Tuning a minibinder against a DUF1819 domain-containing protein

The target, a DUF1819 domain-containing protein from Alphaproteobacteria: MKVHPEWSQRLLRKGVLVQETYELFAAWDDGLSVADNLKSTLSGRHRTAGWEREVTSTLKRRLRGVEPARPLIALAKGGMPLADWRDCLRLWVGASEEPFHDFATGWLFDEHEKGRYQIRSEDVRPVLAKAIASRGPEAKPLSEYGLLRGARDLLRMAVDLAMLSGDGPTKTFASIAMSDDVTMFYVHMISDLESNTKKMLTSRLWRLAYMAPKDVHVALLRLHQYKRLNYEVAGNIAQVGLPFGSALECAERIAA

The starting binder, 63 residues long: MRLKDLTDEQAKKIYSYIIGGDIEDDAEGDETNLDVLNSVLQDEDPEVVKELLGPDWEDYIED

The site is rich in positive charge. Target helices present R10, R13, K14, R61 and R149, along with acidic E54 and aromatic Y145, and a target loop contributes K140 to S143. All structures here, and every gain or loss in binding, are computed predictions unchecked by experiment. Mutations always refer to the binder.

Q: Binder N33, in helix 2, has no lasting contact with the target. What does N33D do?

A: It is expected to help, and it is kept. D33 makes no lasting contact either, so any benefit may come from general attraction to a positive site.

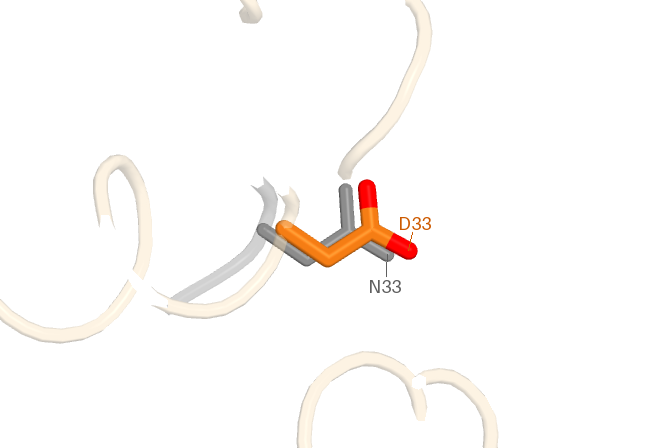
N33D, with the old side chain gray and the new one orange; target residues, blue in close-ups, are too distant to appear. Each close-up shows one of several predicted models, with close polar atoms joined by dashes; only those that persist from model to model count as bonds in the text.

Q: In helix 1, I19 rests against target Q9 and R13; in helix 2, S39 hydrogen-bonds with target R10 and K14. How does I19M+S39E fare?

A: By the model, it is far less likely to bind. No reliable pose emerges, and neither mutation can be singled out.

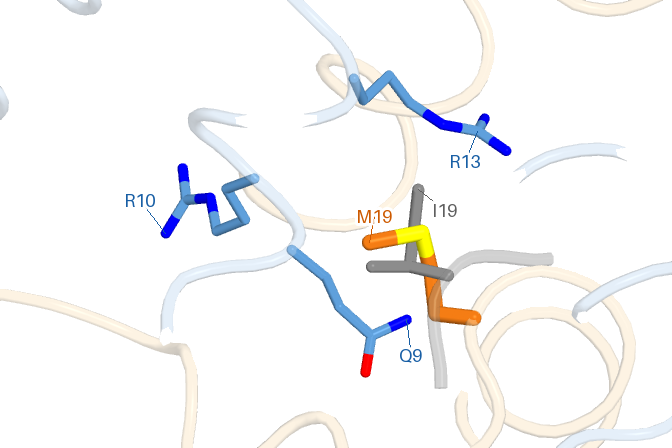
I19M, with target Q9, R10 and R13.

Q: Binder Q42, in helix 2, grazes target G50 and E54. What about Q42R?

A: This is expected to hurt badly, and the binder cannot be placed confidently. A long, positive side chain may be repelled by the surrounding arginines.

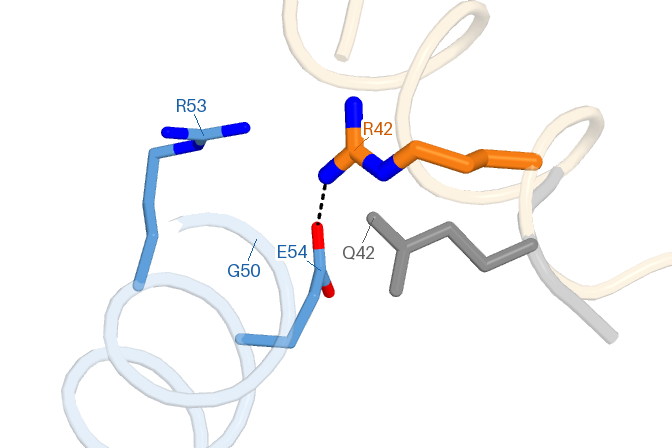
Q42R, with target G50, R53 and E54.

Q: In the binder's central loop, G21 brushes target Q9 and E28 forms a salt bridge with target R61, while Q42 still grazes target G50 and E54. What follows from G21D+E28D+Q42D?

A: The mutant is less likely to bind, by the model. D21 brushes target W7 and Q9, and D28 pairs with target K60 instead. D42 sits against target E54, where like charges plausibly repel.

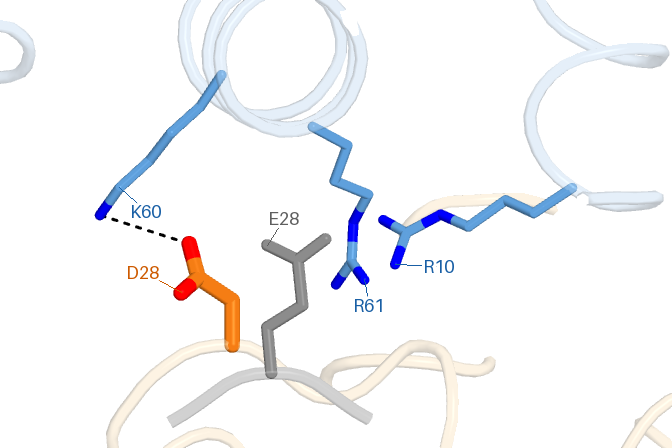
E28D, with target R10, K60 and R61.

Q: Binder S16, in helix 1, has no steady partner, E28 pairs with target R61, and Q42 lies by target E54. How about S16D+E28D+Q42N?

A: The combination is expected to help greatly and becomes the best design so far. D16 grazes target S143, D28 bridges target R10 and R61, and N42 hydrogen-bonds to target R149 and the backbone of target R13. The pose shifts, pairing the backbones of binder I19 and G21 with target S143 and P141. A short, neutral amide may suit position 42 better than either charge, though no mutation is tested alone.

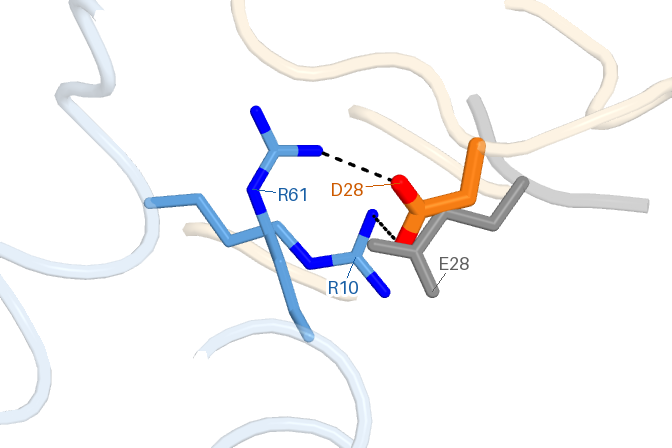
E28D, with target R10 and R61.

Q: Y17, in binder helix 1, lies against target Y145 and has a backbone hydrogen bond with target S143. Binder D63 has no steady contact. What does Y17K+D63E bring?

A: A design more likely to bind, by the model, and the new best design so far. K17 only skims target S143, and E63 stays free. In a shifted pose, binder I18 bonds with target S143, I19 meets target Y145, and D25 pairs backbones with target Q9. Removing the ring may permit this seating.

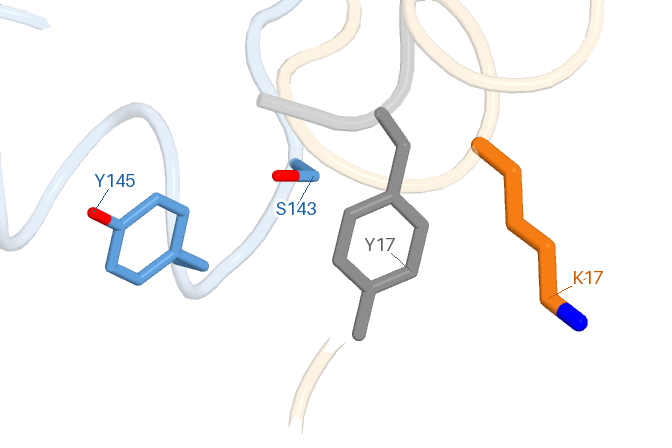
Y17K, with target S143 and Y145.

Q: K17 skims target S143, while D28 touches target R10, hydrogen-bonds to target S57 and pairs with target R61. What happens with K17Y+D28E?

A: Restoring these starting residues is expected to hurt greatly. Y17 returns to target S143 and Y145, and the pose shifts, costing binder I18 and I19 their bonds with target S143. E28 keeps only target R61. The ring, the longer acid or both may favor a poorer seating.

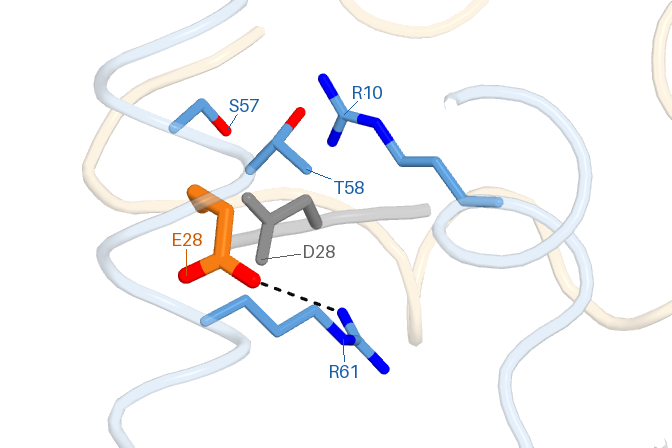
D28E, with target R10, S57, T58 and R61.

Q: G21 pairs backbones with target P141, D28 engages target R10, S57 and R61, and L52 in helix 3 leans on target Y145. What of G21D+D28Y+L52M?

A: By the model, binding becomes much less likely. M52 still meets target Y145, but D21 trades the backbone bond for contact with target L142. Y28 keeps its neighbors without the salt bridge or hydrogen bond, suggesting that bulk cannot replace polar pairing.

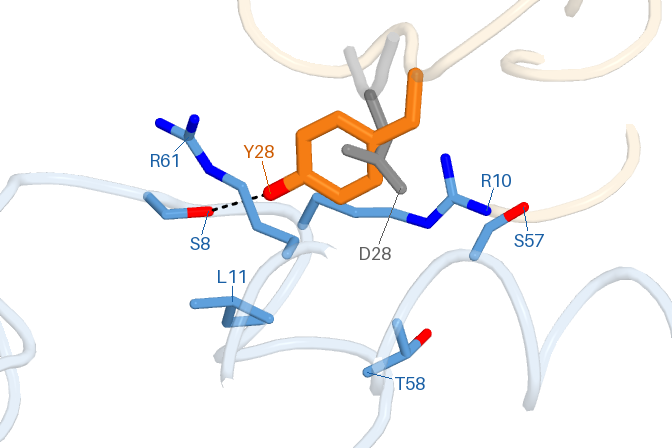
D28Y, with target residues including R10, S57 and R61.

Q: Y15 in helix 1 brushes target Q9. In the loop, D25 contacts target W7, Q9 and R135, and E31 pairs with target R10. How does Y15V+D25T+E31D do?

A: It is expected to hurt severely. The pose shifts, and V15 and T25 hold nothing steadily. D31 bridges target R10 and K14, apparently too little to offset losing the backbone bond and salt bridge of binder D25.

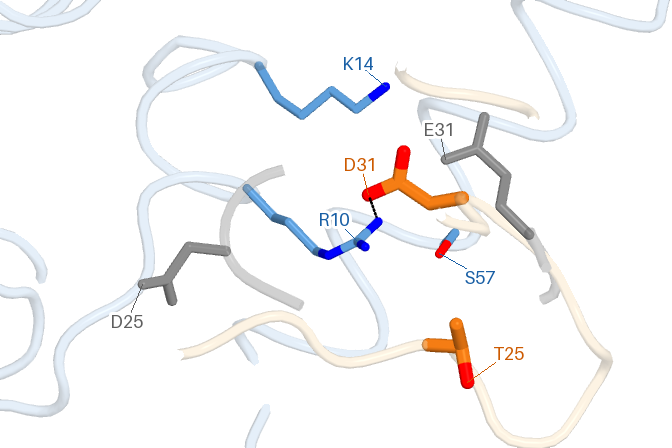
D25T and E31D, with target R10, K14 and S57, the old binder overlaid on the new pose.

Q: Binder L52 leans on target Y145. What does L52P do alone?

A: The mutant is less likely to bind, by the model. P52 loses that contact, and binder D43 loses its salt bridge with target R13. Proline offers less hydrophobic reach and may also distort helix 3.

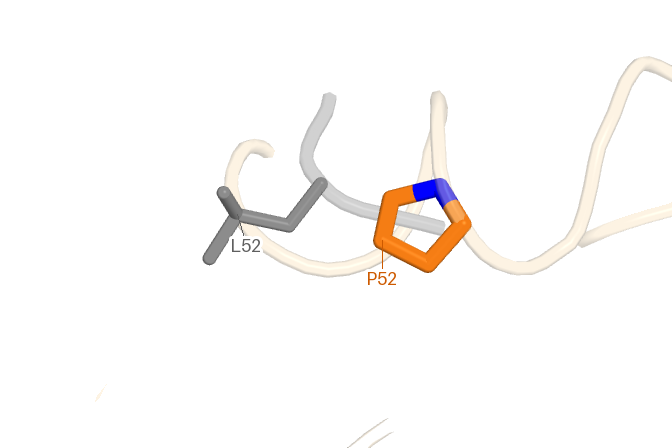
L52P, the old binder overlaid on the new pose, with no target residue near enough to draw.

Q: K17 skims target S143, and loop residue A27 has a backbone hydrogen bond with target R61. What about K17A+A27I?

A: The pair is expected to hurt a great deal. A17 still skims target S143, while I27 only brushes target R61, without the bond. A branched side chain may hinder the loop, but these modest changes do not fully explain the drop.

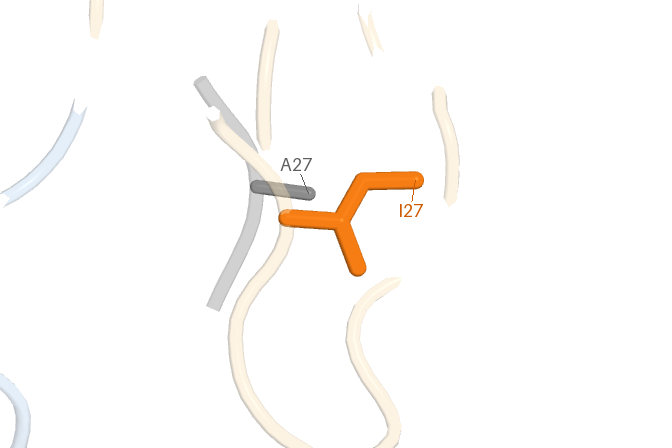
A27I, with no target residue near enough to draw.

Q: With A27 bonded to target R61 and E31 paired with target R10, how does A27I+E31L fare?

A: It is less likely to bind, by the model. I27 rests against target R61, L31 meets target R53, E54 and S57, and the shifted pose strips binder D25 of its backbone bond and salt bridge. The added packing seems a poor trade for polar bonds.

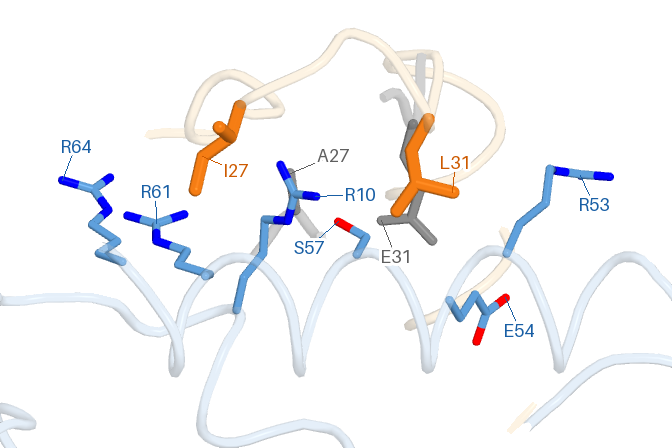
E31L and A27I, with target residues including R10, E54 and R61, the old binder overlaid on the new pose.

Q: D25 holds target W7, Q9 and R135. In helix 2, S39 hydrogen-bonds to target R13 and E54, and V40 contacts target R13 and R149. What comes of D25N+S39Y+V40Q?

A: This set is expected to hurt markedly. The pose shifts, and N25 merely grazes target R10 and R61. Y39 lies against target K14 and E54 without hydrogen bonds, and Q40 retains only the backbone bond with target R149. Lost charge and added bulk may both contribute.

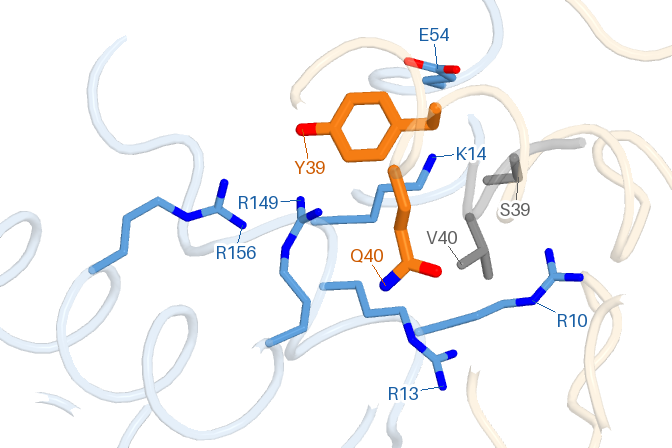
S39Y and V40Q, with target residues including R13, K14, E54 and R149.

Q: I19 bonds with target S143 and touches target Y145, D28 engages target R10, S57 and R61, and S39 bonds to target R13 and E54. What does I19L+D28P+S39L do?

A: The model makes it far less likely to bind. In a shifted pose, L19 touches target R13 and Y145, P28 skims target R10 and S57, and L39 meets target E54. All three positions lose their polar bonds, a likely cause.

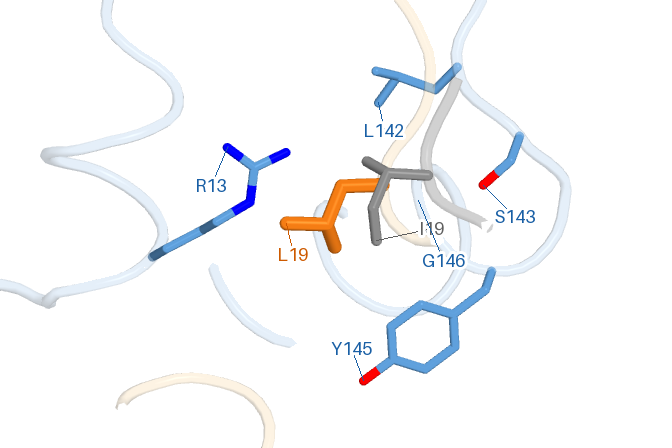
I19L, with target residues including R13, S143 and Y145.

Q: D28 pairs with target R61, while S39 and V40 both contact target R13. How about D28Y+S39Y+V40D?

A: These mutations are expected to hurt heavily. With no trustworthy pose, contacts offer no explanation, although each tyrosine also appears in an earlier mutant that fares poorly.

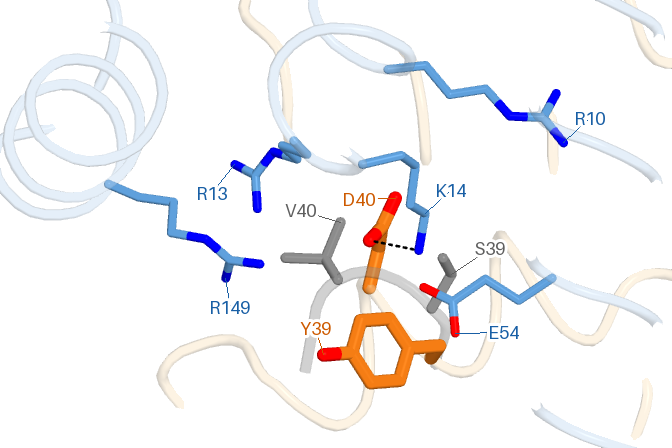
S39Y and V40D, with target R10, R13, K14, E54 and R149.

Q: K17 skims target S143, and G21 pairs backbones with target P141. What results from K17Y+G21D?

A: A mutant much less likely to bind, by the model. Y17 only skims target S143. D21 meets target L142 without the backbone bond, and binder D25 loses its bond with target Q9, although binder D22 gains a salt bridge with target K140. Glycine may allow a loop shape that aspartate resists.

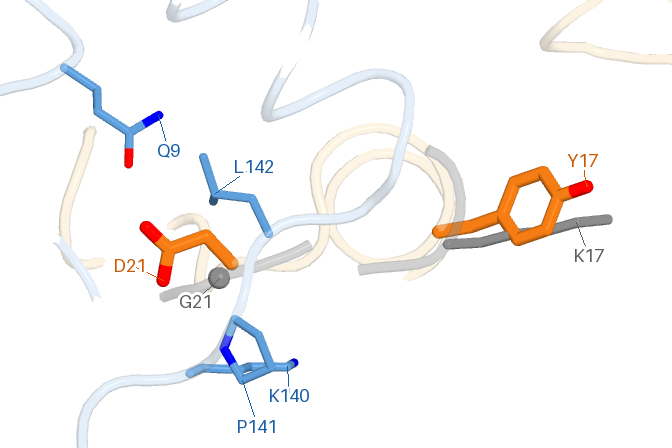
G21D and K17Y, with target Q9, K140, P141 and L142.

The best design overall carries S16D+Y17K+E28D+N33D+Q42N+D63E. By the model, it is far more likely to bind than the start, and its interface is confidently predicted.

Its sequence: MRLKDLTDEQAKKIYDKIIGGDIEDDADGDETDLDVLNSVLNDEDPEVVKELLGPDWEDYIEE

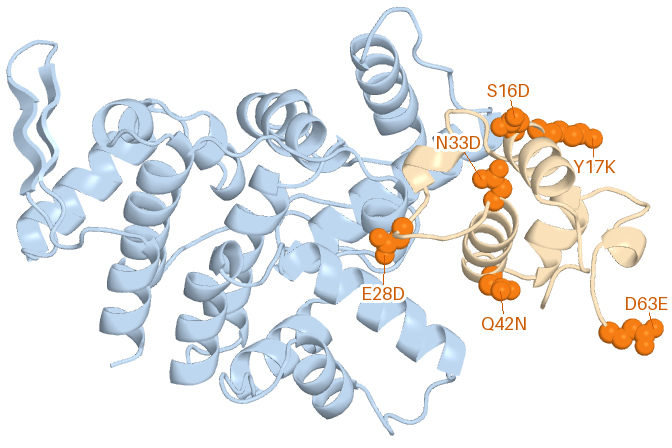
The whole final complex, target pale blue and binder pale orange, with side chains that differ from the start as orange spheres.

The predictions favor an acidic binder loop spread across the target's arginines: D25 at target R135, D26 at target R13, D28 at target R61 and E31 at target R10. Small residues at binder positions 21 and 27 appear to support its backbone bonds. Hydrophobic I18, I19 and L52 gather around target Y145, and the isoleucines also bond with target S143, a seating that accompanies lysine at position 17.

Around helix 2, the predictions favor small, polar S39 and compact V40 beside target R13, with acidic D43 reaching target R13 and K14, and E44 reaching target R152. Aspartate is preferred at binder position 33. Asparagine is retained at 42, although its hydrogen bonds are not among the final contacts.

They argue against arginine at binder position 42 and proline at 52, each tested alone. From combined mutations, and so less certainly, they also disfavor tyrosine at 17, aspartate at 21, isoleucine at 27, larger side chains at 39, and removing the acids at 25, 28 or 31.